Side-chain edits in a minibinder against the NADH dehydrogenase 24 kDa subunit

The surface this binder covered was a largely hydrophobic patch of helices and loops, rich in aromatic side chains, with an arginine and a glutamate among them. It belonged to the NADH dehydrogenase (ubiquinone) 24 kDa subunit from Desulfurobacteriaceae, and the sequence used may be just one domain of that protein.

Target sequence: MTYEEFREAVKELVSSGRYPSKKSCTLPALWIAEKNFPRIDHEIMRIIASELEIPLVEVEEAAEFYAMFHTKPKGKYVIRVCTNLSCMLNGAEEIVEELSRLLGISPGETTPDGLFTLEEYECMGLCDGAPALTVNEERFLNVTKEQLPAILEKFGWKGK

The starting minibinder, 64 residues long: SMYRKRLDEFERVLNKFGEGVKPEFQFIYDISRRLLKYLKKVEDYRLMKHMDMLYEIMKYIINN

A model of the two together, with the target as the first chain:
């Protein structure tokens, strides 16, 4: 969805009569953005503020208050470690801990250079290859701590 | 107290709203339930305006 398509969607939301006022469309508009964009950036928030005729700070407050709205950028590469029960029994916790140490971040965080986001994820299709992780869509099976630097370097990690 | 009475009324409407909420409004229910849980634990008068807006939305949808 483009920003102009989003603007038209917000106009249609307002004119639909499903909500009692323009101001009451703030959360529905943020929800449309959540479903259609990788994140709710400031251009999206400005469009909402403009179309609803409310201060930008009110849109920002709403977007930041509710955890369901994703306003922070993810890294270029999203590392997902499978942490279901089977994966944990095969050492997935140790893999998460080592990645946190190497990248200097906790699960859910993004490295300061914007390169990596670390996530824990219950992944049903990879348990036969535990410990398993993905980097975006690339799969890594039977991962050891010793392999992690090489995996990270494949995606541009510099070792600091 | 007046704070507790407002929470009780919000909860009453939230429960009625949840009785067959359409999929397109499910996120209103989810947000409202989370806000109520927070406000039961922490008195935060800044968030009462958010509760009042959600209350108005839910009553509007119930009646239409």
């Amino acid at each position: 969805m483009t920003y102009e398509e989003f603007r038209e969607a917000v106009k249609e939301l307002v004119s639909s009569g499903r909500y009692p006022s323009k101001k009451s469309c703030t959360l529905p508009a943020l929800w449309i953005a959540e479903k259609n964009f990788p994140r709710i950036d400031h251009e999206i928030m400005r469009i909402i503020a403009s179309e609803l005729e409310i201060p930008l700070v009110e849109v920002e407050e709403a977007a930041e208050f509710y955890a369901m709205f994703h306003t922070k950028p993810k890294g270029k590469y999203v590392i997902r470690v499978c942490t279901n029960l089977s994966c944990m029994l095969n050492g997935a916790e140790e893999i998460v801990e080592e990645l946190s140490r190497l990248l200097g971040i906790s699960p859910g965080e993004t490295t300061p250079d914007g390169l990596f986001t670390l996530e824990e994820y219950e992944c049903m299709g990879l348990c036969d290859g535990a410990p398993a992780l993905t980097v975006n869509e690339e799969r890594f099976l039977n991962v050891t701590k010793e392999q992690l630097p090489a995996i990270l370097e494949k995606f541009g990690w510099k070792g600091k | 107290s007046m704070y507790r009475k407002r929470l009780d009324e919000f909860e009453r409407v939230l429960n009625k709203f949840g009785e067959g909420v359409k999929p397109e409004f499910q996120f209103i229910y989810d947000i409202s339930r989370r806000l109520l849980k927070y406000l039961k634990k922490v008195e935060d008068y800044r968030l009462m305006k958010h509760m009042d807006m959600l209350y108005e939305i839910m009553k509007y949808i119930i009646n239409n």

Every structure and binding outcome here came from computation, not experiment.

At the start, the binder's second helix placed F25 against target Y19, F27 against target P28 and W31, I31 against target L27, Y66 and M68, and L35 against target F65. From the third helix, L47 also met target F65, K49 formed a salt bridge with target E61, and M53 and L54 lay on target S24 and L27, respectively. Further along, binder I57 covered target Y19, P20 and S24, while binder Y60 rested on target R18, Y19 and P20 and hydrogen bonded to the backbone of G17. Each round edited the best binder so far, the incumbent, and was judged against it.

Round 1 tried I28L+Y60L, and predicted affinity decreased sharply. Binder I28 had only grazed target Y19, whereas Y60 had engaged the whole target loop from G17 to P20. The variant could not be placed reliably, so its contacts were unknown. Leucine has neither the ring nor the hydroxyl of tyrosine, which offered a plausible explanation, but the two edits could not be separated.

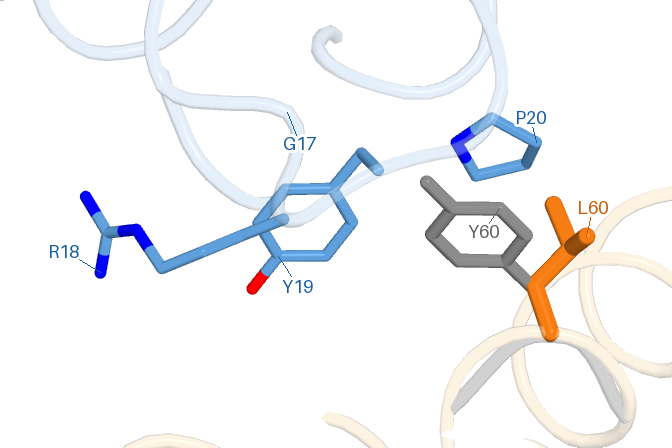
Y60L near target G17, R18, Y19 and P20, with the variant laid onto the earlier pose, the old side chain in gray, the new one in orange and target residues in blue. Throughout, dashed lines are the polar contacts of just the one model drawn; the text follows the consensus of the predictions, so the two can differ.

In round 2, F25R was predicted to be deleterious. The phenylalanine had rested against target Y19, while the arginine put a positive charge near target R18, and binder I57 also lost its contact with target P20. Trading aromatic packing for charge repulsion probably accounted for the decline.

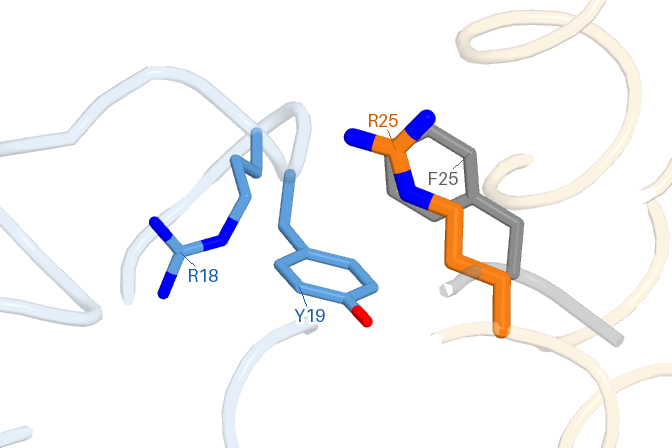
F25R beside target R18 and Y19.

Round 3 combined E56Q+Y60A, which was predicted to destabilize the complex severely. Binder E56 had made only marginal contact with target P20, and the variant had no dependable bound arrangement. Alanine removes nearly everything that Y60 had offered the target loop, making it the likelier cause, though it was not tested alone.

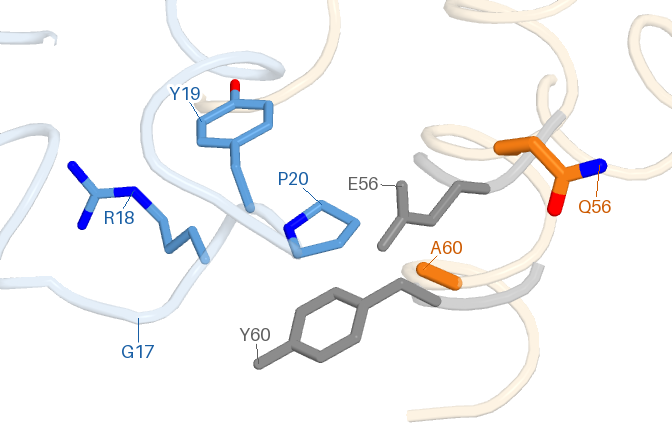
E56Q+Y60A with target G17, R18, Y19 and P20.

With I57W+Y60F in round 4 came a large decrease in predicted affinity. Both original side chains had touched target Y19 and P20, and the variant's position was uncertain. Phenylalanine keeps the ring but cannot hydrogen bond to target G17, while tryptophan may have been too bulky for the isoleucine's space. Either or both could have been responsible.

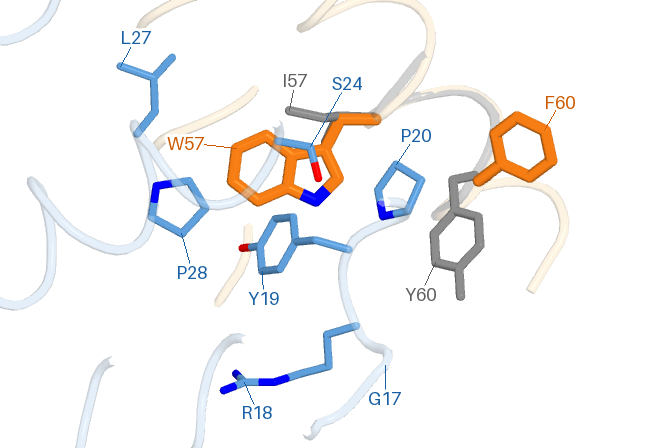
I57W+Y60F laid onto the earlier pose, with target G17, R18, Y19, P20, S24, L27 and P28.

Round 5, K49R+I57V, was predicted to be neutral. The arginine did not maintain the salt bridge to target E61, and the shorter valine let go of target S24 while holding Y19 and P20. Those lost contacts therefore seemed dispensable. With nothing gained, the starting design remained the incumbent.

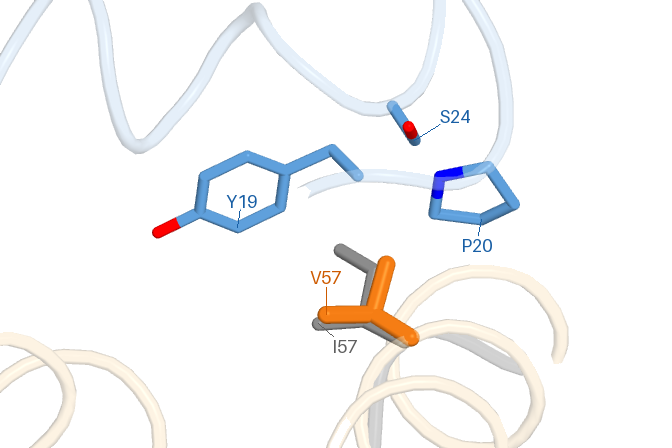
I57V next to target Y19, P20 and S24.

Round 6 paired F27Q+I57V, and predicted affinity fell steeply. Binder F27 had sat on target P28 and W31, ring surfaces that suit an aromatic partner better than a polar amide. No trustworthy binding mode emerged for the variant. Because I57V had been tolerated in the previous pairing, suspicion fell mainly on F27Q, although a joint effect was possible.

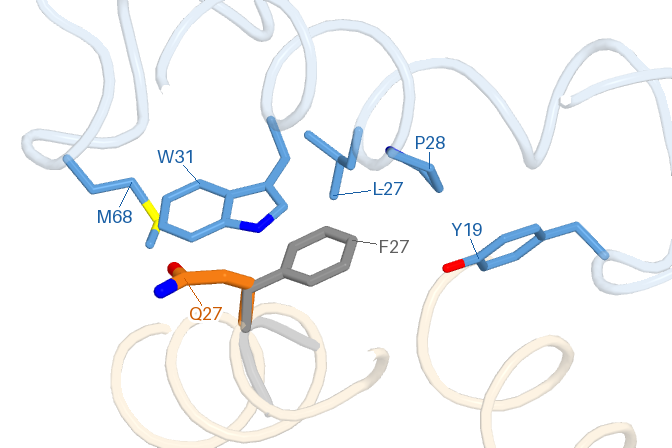
F27Q superimposed on the earlier pose, with target Y19, L27, P28, W31 and M68.

R34K, in round 7, left predicted affinity essentially unchanged. The arginine had brushed target M68 from the second helix, and the lysine found no lasting partner. The salt bridge from binder K49 to target E61 also disappeared, again at no evident cost. The edit was not kept.

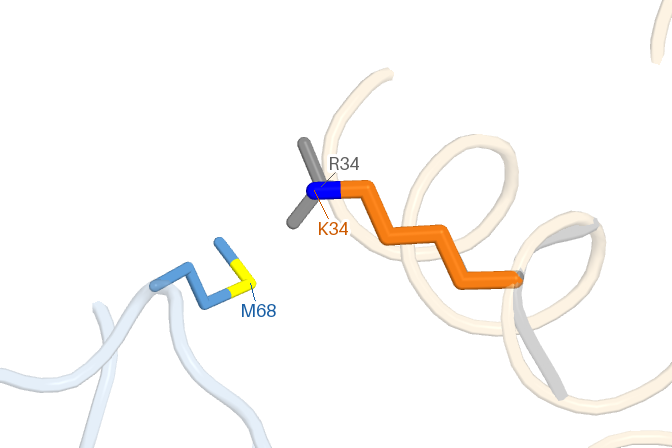
R34K near target M68.

Round 8 brought F25S+K49R, a pair predicted to destabilize the complex. Neither new side chain held on to the target, so their former contacts with target Y19 and E61 were gone. Binder H50 gained packing and a hydrogen bond with target Y66, apparently without making up the difference. Given rounds 2 and 5, loss of the F25 ring was the more likely cause.

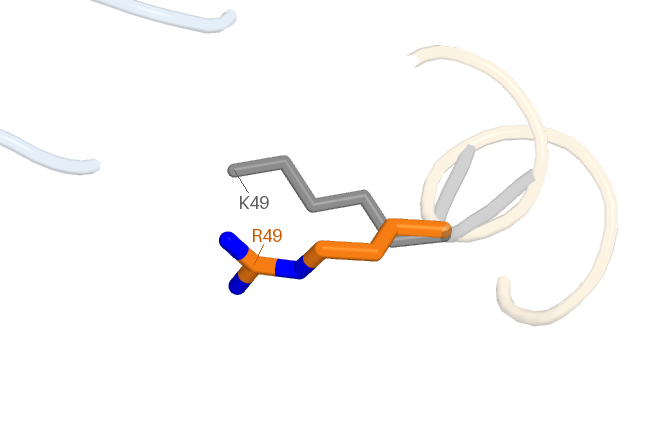
K49R with the old binder laid onto the new pose and no target residue near enough to draw.

In round 9, F27V+H50M was predicted to be strongly deleterious. Binder F27 had covered target P28 and W31, H50 had lightly touched target Y66, and the variant could not be positioned with confidence. Valine is hydrophobic but may have been too short to replace the ring, while methionine gave up the hydrogen bonding groups of histidine. Their shares of the loss were unresolved.

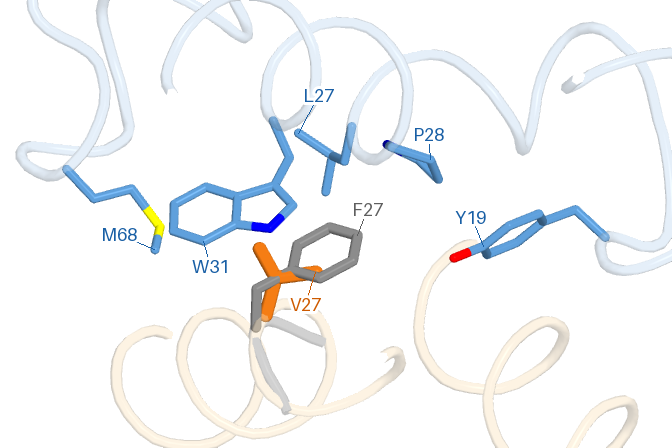
F27V laid onto the earlier pose, with target Y19, L27, P28, W31 and M68.

Round 10 reversed a charge with K49E, and the predicted effect was neutral. The salt bridge to target E61 vanished and the glutamate made no persistent contact, while binder H50 picked up a hydrogen bond to target Y66. Exposed salt bridges often contribute little because water solvates both partners well, which may have applied here. The starting design was still the incumbent.

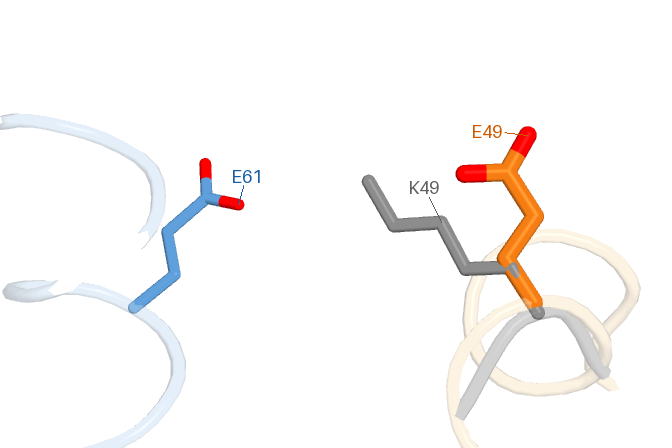
K49E and target E61.

Round 11 tested L35M, and predicted affinity increased. Leucine had reached only target F65, but methionine lay against both F65 and Y66. Its longer, flexible chain and polarizable sulfur suit aromatic neighbors, and the wider contact presumably outweighed the loss of packing between binder I31 and target L27. The L35M design became the incumbent.

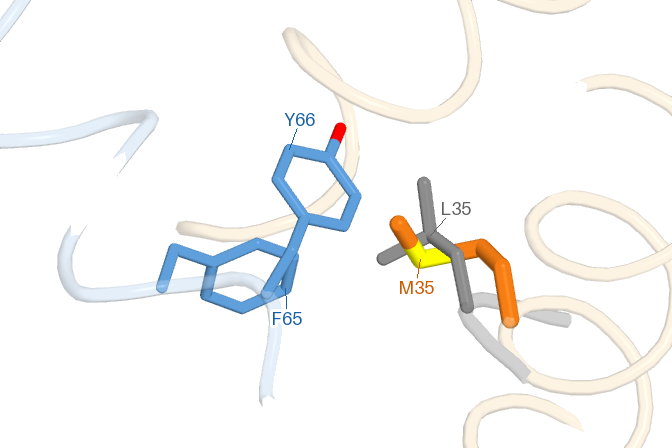
L35M beside target F65 and Y66.

Round 12 added I28H, which was predicted to destabilize the complex greatly. The isoleucine had just skimmed target Y19 and the histidine had no consistent target contact, so the contacts did not explain a loss this large. One possibility was that I28 supported the binder's own helix packing, where a polar ring would fit poorly.

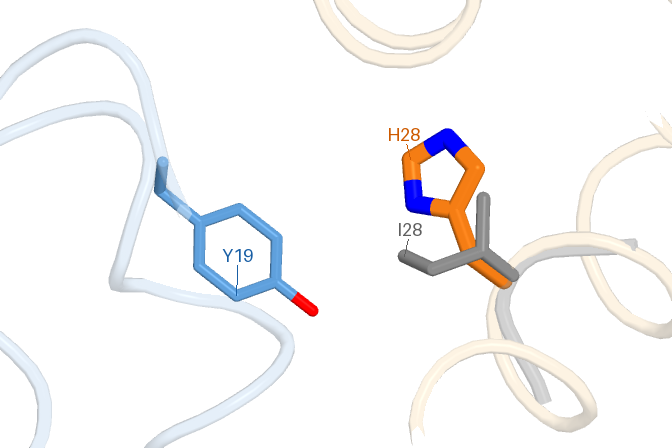
I28H near target Y19.

For I28V+Y60Q in round 13, predicted affinity dropped far below the incumbent's. No reliable placement was found. Glutamine can donate a hydrogen bond, but it lacks the reach and broad flat face that tyrosine had presented to target G17 through P20. Shortening binder I28, beside target Y19, might also have mattered, given that position's sensitivity in round 12.

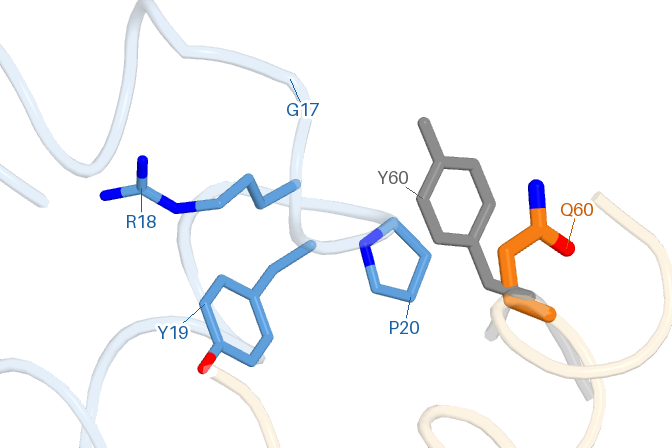
Y60Q with target G17, R18, Y19 and P20.

Round 14, M53W+E56D, was predicted to be highly deleterious. In the incumbent, binder M53 only grazed target K23, and E56 leaned on target P20. Tryptophan spread over target S24, T26 and L27, while the shorter aspartate nearly lost P20. The added contacts thus came with a poorer design. The bulky ring may have disturbed how the helix sat, or the weakened P20 contact may have been costly.

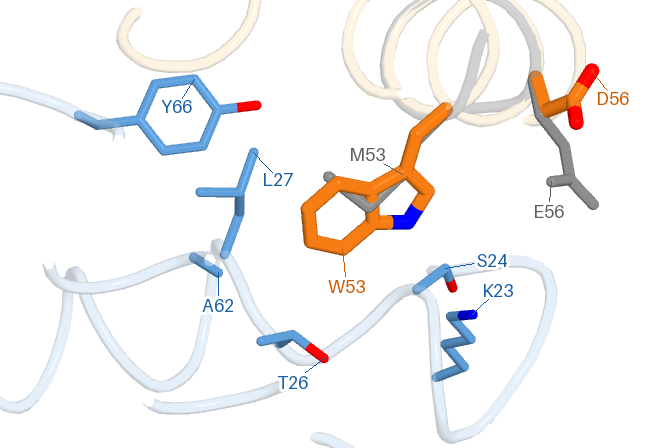
M53W+E56D with the old binder laid onto the new pose, showing target K23, S24, T26, L27, A62 and Y66.

In round 15, D44S+L47V was predicted to stabilize the complex. Binder position 44, in a loop, had no sustained target contact before or after, and valine kept the leucine's contact with target F65. The visible gain was elsewhere, in a hydrogen bond from binder H50 to target E61. A smaller residue at 47 or an altered loop might have let the third helix settle differently, but neither edit could be credited alone. Both joined L35M in the incumbent.

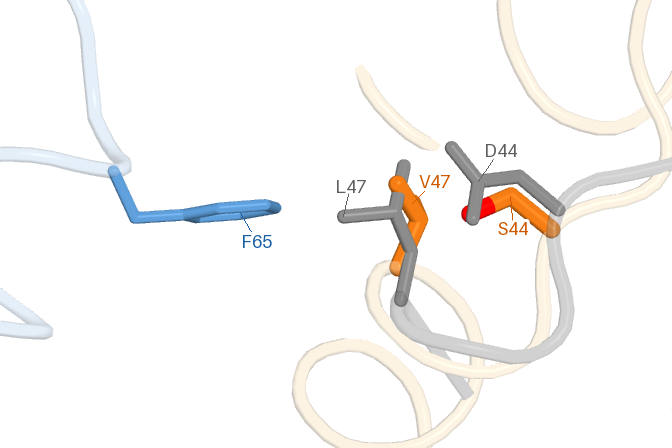
D44S+L47V with the old binder laid onto the new pose, showing target F65.

Round 16 tried I28F+H50W, and predicted affinity decreased drastically. By then binder H50 was hydrogen bonding to target E61 and Y66 and nestling against F65 and Y66. The variant's binding mode was unresolved. Tryptophan is larger and lacks histidine's acceptor nitrogen, so it probably could not reproduce that arrangement, and phenylalanine at binder position 28, near target Y19, may have added crowding. Neither edit was kept.

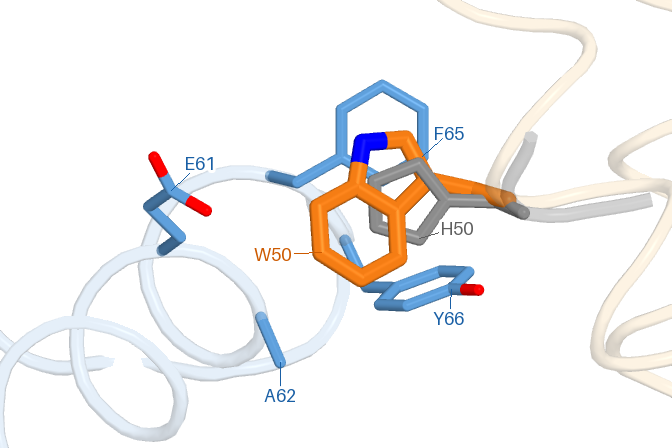
H50W among target E61, A62, F65 and Y66.

The best design overall was the one from round 15, carrying L35M+D44S+L47V. Its predicted affinity was far above that of the start, and its interface was modelled with confidence.

Final sequence: SMYRKRLDEFERVLNKFGEGVKPEFQFIYDISRRMLKYLKKVESYRVMKHMDMLYEIMKYIINN

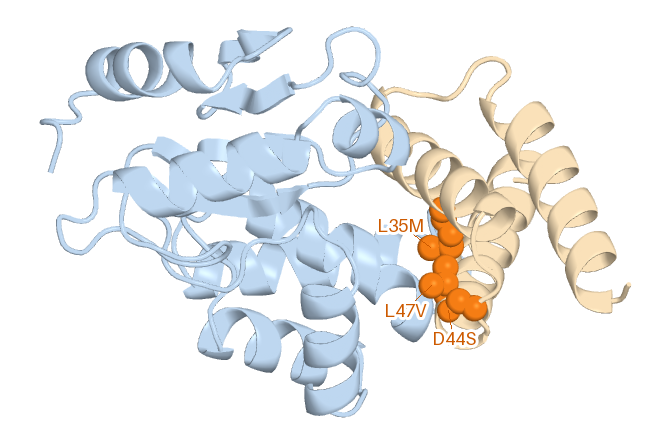
The whole final complex, with the target in pale blue, the binder in pale orange and side chains that differ from the start as orange spheres.

For this target, the predictions favored aromatic residues at three binder positions. Tyrosine at 60 covered target R18 to P20 and hydrogen bonded to the G17 backbone, phenylalanine at 25 lay against target R18 and Y19, and phenylalanine at 27 met target L27, P28 and W31. Only position 25 was edited alone, but every variant that changed 27 or 60 fared much worse. Binder I31, M53, L54 and I57 supplied the surrounding hydrophobic packing, with valine tolerated at 57 in one pairing.

Around target F65 and Y66, the predictions favored a flexible methionine at binder position 35, valine at 47 together with serine at 44, and a histidine at 50 able to hydrogen bond to both target E61 and Y66. Binder R46 formed the salt bridge to E61 in the final model, though its value was untested, and the charge at 49 seemed to matter little. The computed results argued against a positive charge near target R18, against small or polar replacements for the aromatic residues, and against changing binder I28 despite its slight target contact. They also cautioned against tryptophan at binder positions 50, 53 and 57, although each was tried only alongside another edit.